# Fitting an antibody to an acyl carrier protein

Acyl carrier proteins pose an awkward chemical problem: their small helical surfaces mix greasy side chains with acidic ones. A binder has to cover the former without burying the latter unpaired. The target here is an acyl carrier protein from the Terrabacteria group, and the binder is an antibody Fv. Every structure and binding effect below is a prediction, however plausible, and none is measured.

Target sequence: MSLNNYENPELTELRKIVAFALDIDEELVTNEADFVEDLDLDSLMALEVMVTLEKKYQIKLEEQEIKQINCLSNIYELVKTKQGQNAKAS

Starting heavy and light chains: VH: QVQLQQSGAEVKKPGESLKISCEASGYIFTKGVIGWVRQMPGKGLEWMGIILPASGLTRYSPPFQGQVTITADRSITTAYLEWSSLKASDTAMYYCARIEPRDGAWLYDPWGQGTLVTVSS VL: DIQMTQSPDSLAVSLGERATINCESSQTLFDSDENVNLLAWYQQKPGQPPKLLISWASTRESGVPDRFSGSGSGTSFTLTISSLQAEDVAVYYCQQGLPVEATFGQGTRLEIK

Predicted structure:
């Protein structure tokens, strides 16, 4: 039984999206798992994740930001930052 | 053994459409980008663009943007290069290559055997 | 937009002698995360597709003879053939290997003198 297992619903959804894009089990995509060291991610897989995120959240990601995709928490912060930018511009 | 098998040579007239193919085998198609490279007679290698296999995302070199269309069909592990209206200046050898990221580098290995496209009136 | 410039455009070298081909990029190709230079060399023999020869500026691909070596860093790179063989007649291309977009040098034609 997991008491107080509160994960932000946005983070839970992001985990599913990332796991699907990487073609791996959700449970392997922990918040701090290093995509390169722990999940064998390469720059192509990182770009596929970025394209999936752009479509899902209707945000624009720059290719140089691919180096910032190290773990789920980094992707989450990047998405939140981009969503904040869109909200301010509207 | 990774292989890229390209469709056969084409002889076309200006204004005709053409779609050439690059069938990949021996690896997981979504783990390798497909790139297209033009080589005009007696000239060097010109990067045309790439397609990311899972999403279908394309990137084109500026001279080729809007001039060709790169597509892929994951179900048959095949990439395509398409012209809606060929010009005599499209006469060239066209190579596809697999790009597999290795320690940060995007390296072209292997290459297809090439498809010679001749456009003449 | 990274420009790749090779020199010379053509080169004739006697059998058994050293051939040297240079490549300059308009910006650094050093990747600090991987601690490598993202520069590759390709060999294209007459009538054949290009073949990957050297990766990360200096690493020979499997099956590439020891007479081929790559060196350099940052923006300046060199391909050296220490003792030219008849089968080395080809056009050699450098390529910047950063993610996504590629740029090939214009090529260097190597012939037997």
């Amino acid at each position: 039984m997991s008491l107080n297992n509160y994960e932000n619903p946005e983070l839970t959804e992001l985990r599913k999206i990332v796991a699907f894009a990487l073609d791996i089990d959700e449970e392997l995509v922990t918040n701090e798992a290093d995509f390169v060291e722990d999940l064998d991610l390469d720059s192509l897989m990182a770009l596929e994740v970025m394209v999936t995120l752009e479509k899902k959240y209707q945000i624009k990601l720059e290719e140089q930001e691919i180096k910032q995709i190290n773990c789920l928490s980094n992707i989450y912060e990047l998405v939140k930052t981009k969503q904040g930018q869109n909200a301010k511009a509207s | 053994q990774v292989q890229l098998q390209q469709s056969g040579a084409e002889v076309k007239k200006p204004g005709e459409s053409l779609k050439i193919s690059c069938e990949a085998s021996g690896y997981i198609f979504t783990k390798g980008v497909i790139g297209w490279v033009r080589q005009m007679p007696g000239k060097g290698l010109e990067w045309m663009g790439i397609i990311l296999p899972a999403s279908g995302l394309t990137r084109y070199s500026p001279p080729f943007q809007g001039q060709v269309t790169i597509t892929a069909d994951r179900s048959i592990t095949t990439a395509y290069l398409e012209w809606s209206s060929l010009k005599a200046s499209d006469t060239a050898m066209y190579y596809c290559a697999r790009i597999e990221p290795r320690d940060g580098a995007w390296l072209y290995d292997p290459w297809g055997q090439g498809t010679l496209v001749t456009v003449s009136s | 937009d990274i420009q790749m410039t090779q020199s010379p455009d053509s080169l004739a070298v006697s059998l058994g002698e050293r051939a040297t081909i240079n490549c300059e990029s308009s910006q650094t190709l050093f990747d600090s995360d991987e601690n490598v230079n993202l520069l590759a060399w390709y060999q294209q023999k007459p009538g054949q597709p290009p073949k990957l020869l050297i990766s990360w500026a200096s690493t020979r691909e499997s099956g590439v003879p020891d007479r081929f070596s790559g060196s350099g860093s940052g923006t300046s790179f060199t391909l050296t053939i220490s003792s030219l063989q008849a089968e080395d007649v080809a056009v050699y291309y450098c390529q910047q290997g950063l993610p996504v977009e590629a740029t090939f040098g214009q090529g260097t034609r190597l012939e037997i003198k």

Numbering runs sequentially along each chain. Antibody residues are marked heavy or light, and unmarked residues belong to the target. Each design is compared with the template, meaning the best design so far.

At the start, heavy CDR-H2 lies against L44, L47, E48 and V51. Heavy W106 hydrogen bonds to S43, and light D31 forms a salt bridge with K67.

## Design 1

Swapping S to D at heavy position 55 is predicted to impair binding. The serine hydrogen bonds to E48 and rests against V51, whereas the aspartate version cannot be placed with confidence. Repulsion between the new carboxylate and E48 is a reasonable guess.

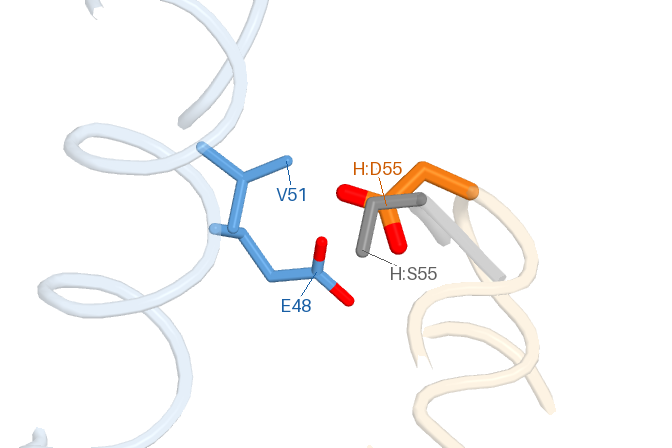
Heavy S to D at 55, overlaid on the earlier pose near E48 and V51, with the old side chain gray, the new one orange and target residues blue. Only one of the repeated predictions is pictured each time, with dashes for its possible hydrogen bonds; some don't hold up in repeat predictions, and the text doesn't count them.

## Design 2

With P to H at light position 99, the modelled interaction gets much stronger. This CDR-L3 proline has no stable contact, while histidine hydrogen bonds to E63, supplying a donor that proline lacks.

The pose also moves. Heavy V33 and P101 leave L44, and CDR-H2 gains contacts with V51, T52 and K55, so the benefit probably goes beyond one bond. This becomes the template.

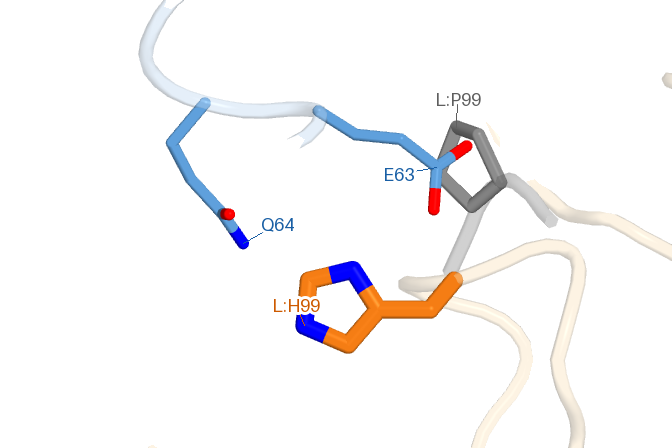
Light P to H at 99 near E63 and Q64, with the old binder overlaid on the new pose.

## Design 3

Two heavy swaps, K to L at position 31 and L to F at position 52, underperform together in silico. Heavy 31 only grazes L44 in either form. The phenylalanine keeps leucine's contacts with L47, E48 and V51 and adds L44, but heavy R59 loses its hydrogen bond to the L61 backbone. The ring may disturb its neighbours, though neither swap is isolated.

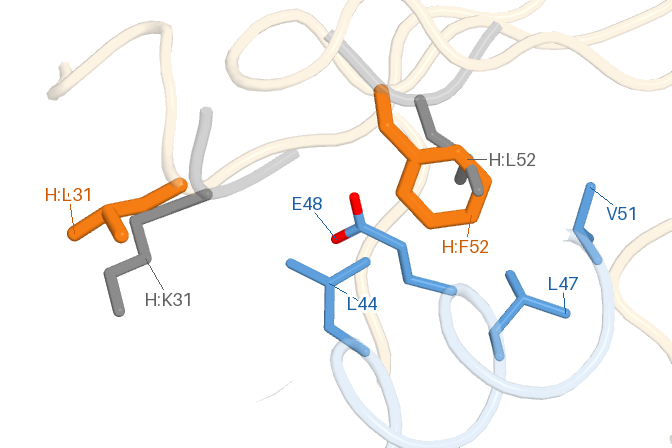
Heavy L to F at 52 and K to L at 31, with L44, L47, E48 and V51.

## Design 4

Changing T to S at heavy position 58 is predicted to improve binding. The contacts do not explain why: threonine's backbone bond to target K55 gives way to a faint touch on V51, and heavy W106 loses a bond to E63. The serine is carried forward.

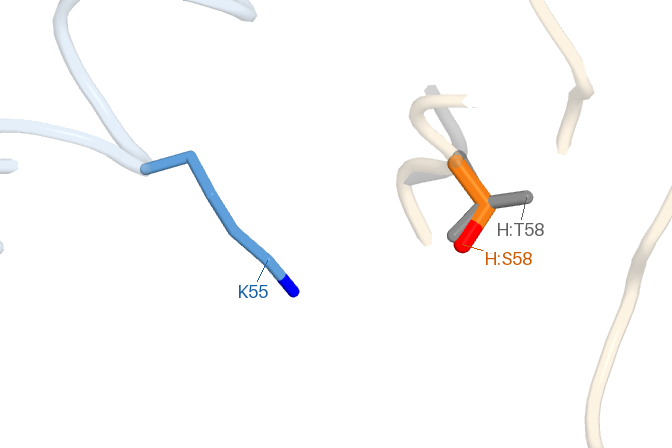
Heavy T to S at 58, beside target K55.

## Design 5

The heavy chain takes S to K at position 55 and P to D at position 101, and the result is more likely to bind, by the model. The lysine gives up serine's bonds to E48 to lie along F20 and A21 and hydrogen bond to the F20 backbone. In CDR-H3, aspartate keeps proline's contact with S43 and adds a hydrogen bond.

Light L98 and E101 also gain backbone bonds to K67 and E63, respectively. Both swaps enter the template, with the credit undivided.

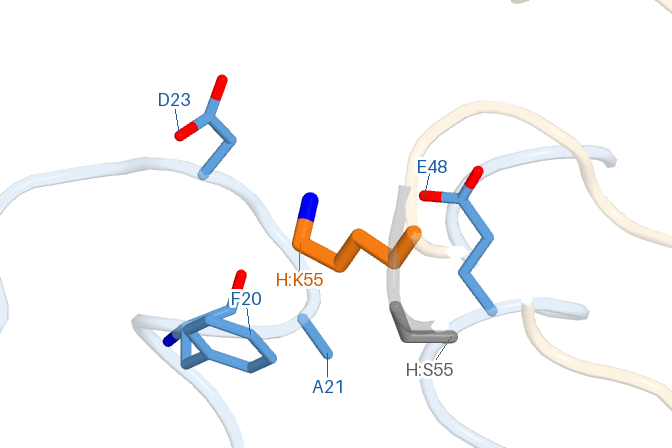
Heavy S to K at 55, with F20, A21, D23 and E48.

## Design 6

Pairing L to S at heavy position 52 with D to Y at heavy position 101 is predicted to diminish binding sharply. Serine bonds to E48 but gives up leucine's contact with L47. Tyrosine stays against S43 without aspartate's hydrogen bond. Either loss could be responsible.

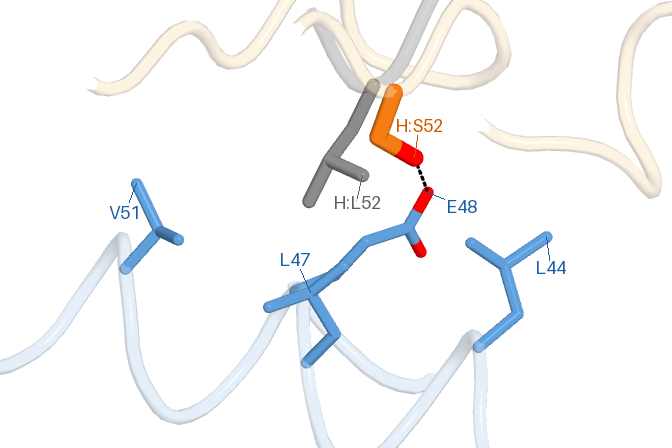
Heavy L to S at 52, with L44, L47, E48 and V51.

## Design 7

A lone swap of L to R at heavy position 52 leaves the antibody far less likely to bind, by the model. Leucine sits against L47 and E48, and with arginine no reliable pose emerges. Nearby E48 might seem to invite a positive charge, but the spot probably needs a compact hydrophobic group.

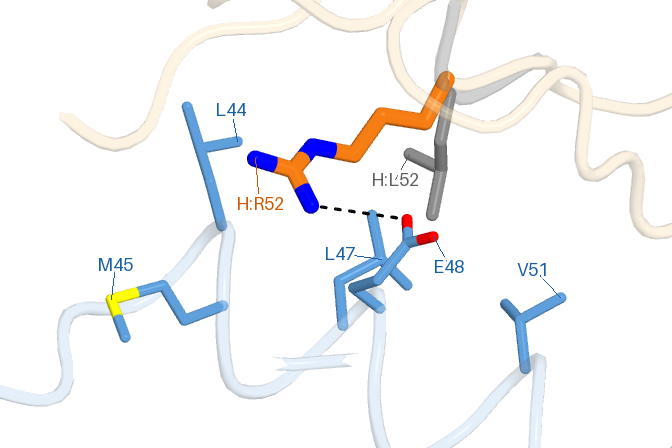
Heavy L to R at 52, with L44, M45, L47, E48 and V51.

## Design 8

Replacing D with S at light position 31 leaves predicted binding about the same. Neither residue holds a steady contact, since the starting salt bridge to K67 is already absent from the template. Heavy K55 picks up a salt bridge to E48 without clear benefit, and the template stays.

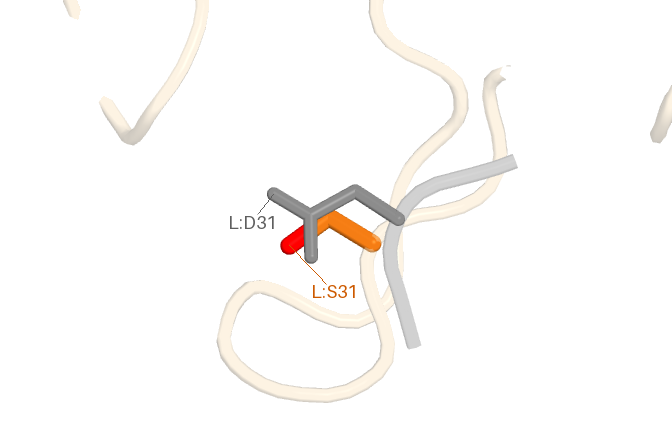
Light D to S at 31, with no target residue close enough to draw.

## Design 9

On swapping D to L at heavy position 101, the modelled interaction gets much weaker. Leucine is similar in size but cannot hydrogen bond to S43, and it scarcely reaches that residue. The backbone bonds from light L98 and E101 vanish too, suggesting that the aspartate helps seat both chains.

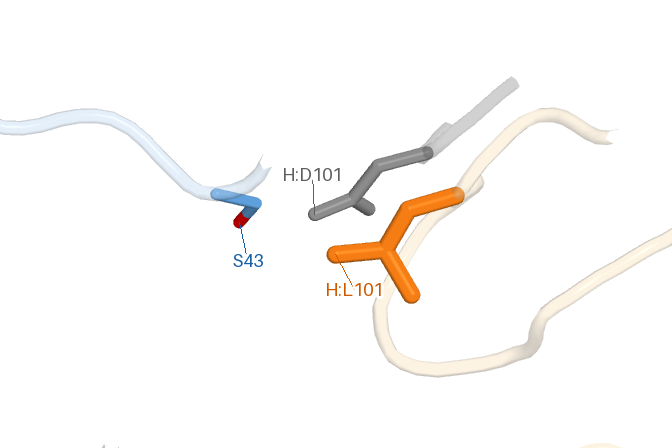
Heavy D to L at 101, beside S43.

## Design 10

E to H at light position 101 performs about level with the template in silico. Both residues bond to E63 through their backbone, which plausibly explains the tolerance. The swap is not kept.

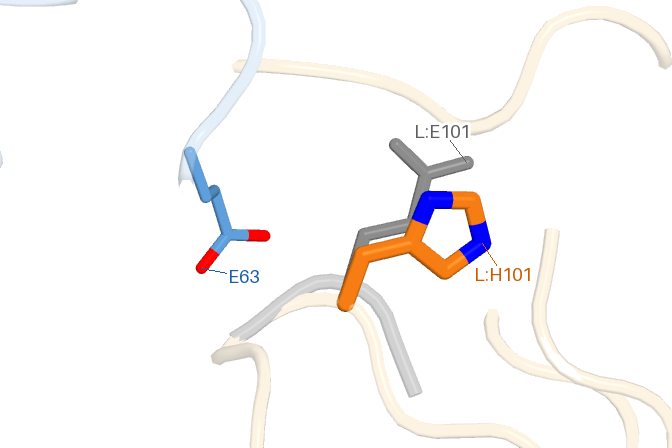
Light E to H at 101, beside E63.

## Design 11

Reverting K to S at heavy position 55, along with E to D at light position 101, is predicted to impair binding. Serine returns to E48 and abandons F20 and A21. The aspartate loses glutamate's backbone bond to E63, and light L98 loses its bond to K67. This fits a useful role for the lysine, although the light swap could contribute.

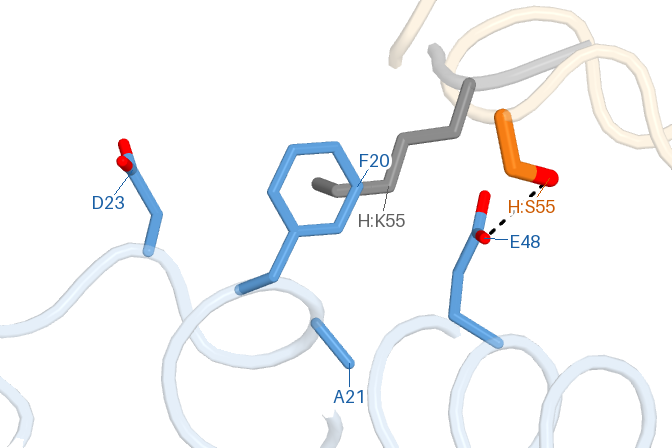
Heavy K to S at 55, with F20, A21, D23 and E48.

## Design 12

This design combines L to F at heavy position 57 with W to Y at heavy position 106, and it underperforms by a wide margin in silico. Phenylalanine keeps V51 and target K55 while trading E48 for F20 and T52. Tyrosine loses tryptophan's packing against L47 and only brushes S43 and E63. The smaller ring may leave that patch uncovered, but the two effects cannot be separated.

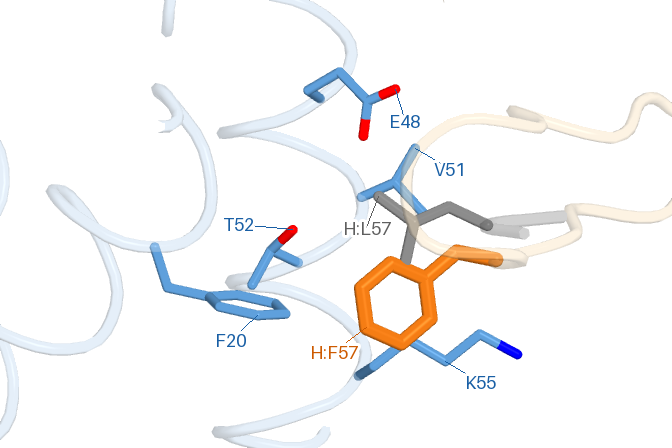
Heavy L to F at 57, with target F20, E48, V51, T52 and K55.

## Design 13

With A to Q at heavy position 54 and K to M at heavy position 55, the modelled interaction gets weaker. Alanine hardly meets E48, whereas glutamine contacts it and A21 and takes over the bond to the F20 backbone. Methionine keeps F20 and A21 and adds E48 and T52.

These added contacts do not account for the result. Losing a positive charge near an acidic surface may matter, as may the lost bond from light E101 to E63.

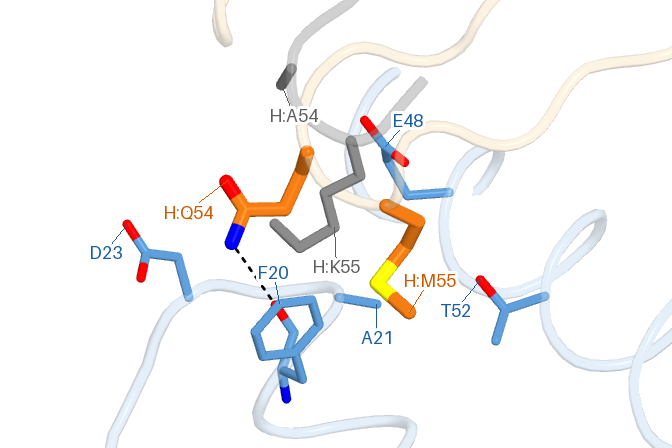
Heavy K to M at 55 and A to Q at 54, with F20, A21, D23, E48 and T52.

## Design 14

S to Y at heavy position 58 plus V to M at light position 100 is predicted to diminish binding greatly. Tyrosine keeps serine's backbone bond to target K55 and also leans on that residue. Methionine retains L47 and the backbone bond to E63, but loses valine's packing against E63.

Heavy L57 lets go of target K55, and heavy R59 leaves M50 and V51. Added bulk at either site could be dislodging them.

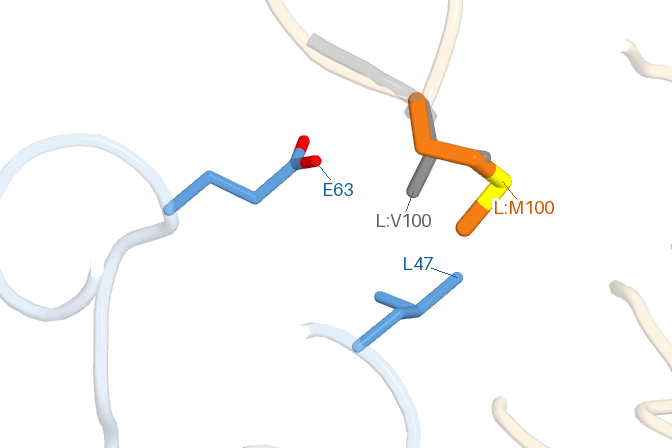
Light V to M at 100, with L47 and E63.

## Design 15

Cutting W to V at heavy position 106 makes the antibody much less likely to bind, by the model. Tryptophan spans S43 and L47, while valine barely reaches S43. Heavy V33 and I50 gain contacts with L44 and L47, but these apparently cannot replace the broad indole surface.

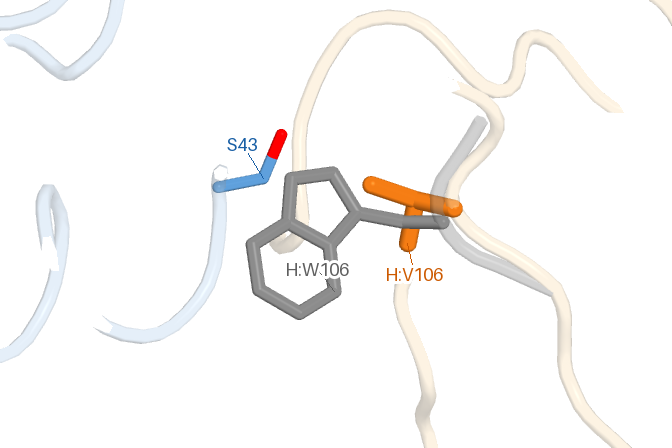
Heavy W to V at 106 near S43, with the old binder overlaid on the new pose.

## Design 16

Together, L to M at heavy position 52 and K to I at heavy position 55 are predicted to impair binding severely. The template's residues engage L47, E48, F20 and A21, but this pair yields no trustworthy pose. Methionine changes the shape and isoleucine removes a charged donor, so either may be at fault.

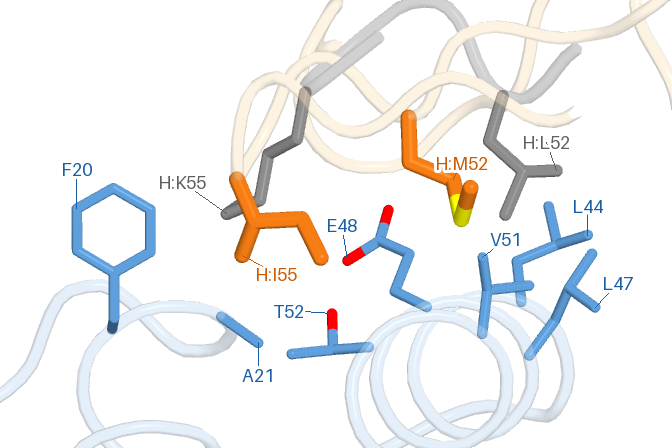
Heavy K to I at 55 and L to M at 52, with F20, A21, L44, L47, E48, V51 and T52.

## Design 17

By itself, S to F at heavy position 58 underperforms in silico. The backbone bond survives and the ring settles against target K55, but heavy L57 loses that contact, as it does in the tyrosine design. Since serine also outperforms threonine, the position seems to prefer a small side chain.

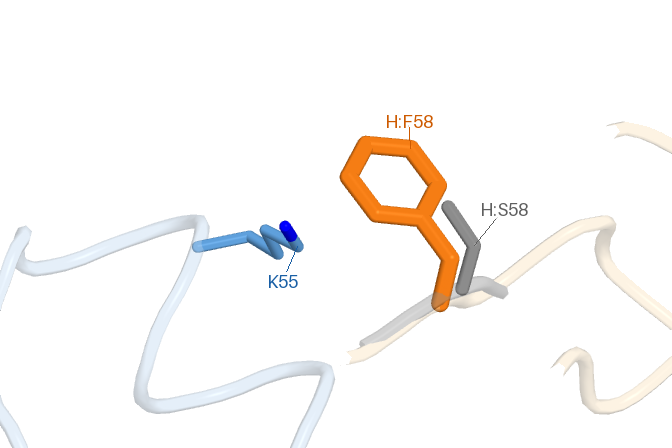
Heavy S to F at 58, beside target K55.

## Design 18

For W to H at heavy position 106, the modelled interaction gets weaker. Histidine hydrogen bonds to E63 but gives up packing on S43 and L47. The new bond may soften the loss compared with valine, yet it does not appear to make up for tryptophan's coverage.

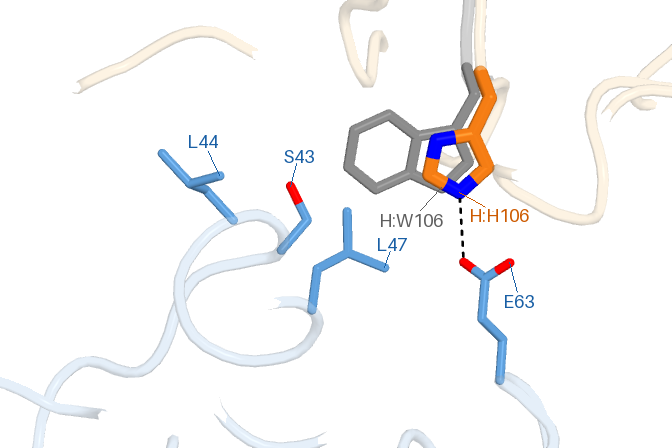
Heavy W to H at 106, with S43, L44, L47 and E63.

## The best design and what the target wants

Design 5 is the best overall. It carries P to H at light 99, T to S at heavy 58, S to K at heavy 55 and P to D at heavy 101. It is far more likely to bind than the start, by the model, and its interface is predicted with confidence.

Final heavy and light chains: VH: QVQLQQSGAEVKKPGESLKISCEASGYIFTKGVIGWVRQMPGKGLEWMGIILPAKGLSRYSPPFQGQVTITADRSITTAYLEWSSLKASDTAMYYCARIEDRDGAWLYDPWGQGTLVTVSS VL: DIQMTQSPDSLAVSLGERATINCESSQTLFDSDENVNLLAWYQQKPGQPPKLLISWASTRESGVPDRFSGSGSGTSFTLTISSLQAEDVAVYYCQQGLHVEATFGQGTRLEIK

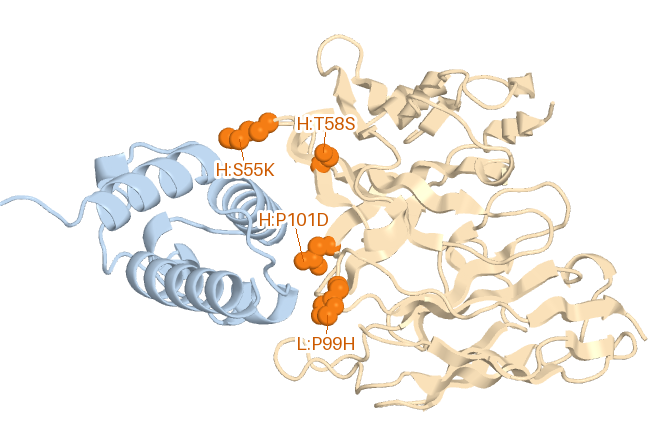
The whole final complex, with the target pale blue, the binder pale orange and side chains that differ from the start as orange spheres.

The predictions favor well-fitted hydrophobic cover over L47 and V51, from heavy L52, L57 and W106 and light V100. Heavy W106 outperforms its smaller replacements, and every design that changes heavy L52 underperforms, though only arginine is tested alone. The support for heavy L57 and light V100 comes from contacts and paired swaps.

Around that core, they favor specific polar partners: aspartate at heavy 101 for S43, histidine at light 99 beside E63 and, less certainly, lysine at heavy 55 for the F20 backbone. Heavy R59, never swapped, ties together M50, V51, E54 and the L61 backbone. CDR-L3 holds E63 and K67 largely through backbone bonds. Heavy 58 does best small, while light 31 and 101 each tolerate a change.

The predictions argue against an acid at heavy 55, arginine at heavy 52, aromatic bulk at heavy 58, a hydrophobic replacement at heavy 101 and anything that shrinks heavy 106.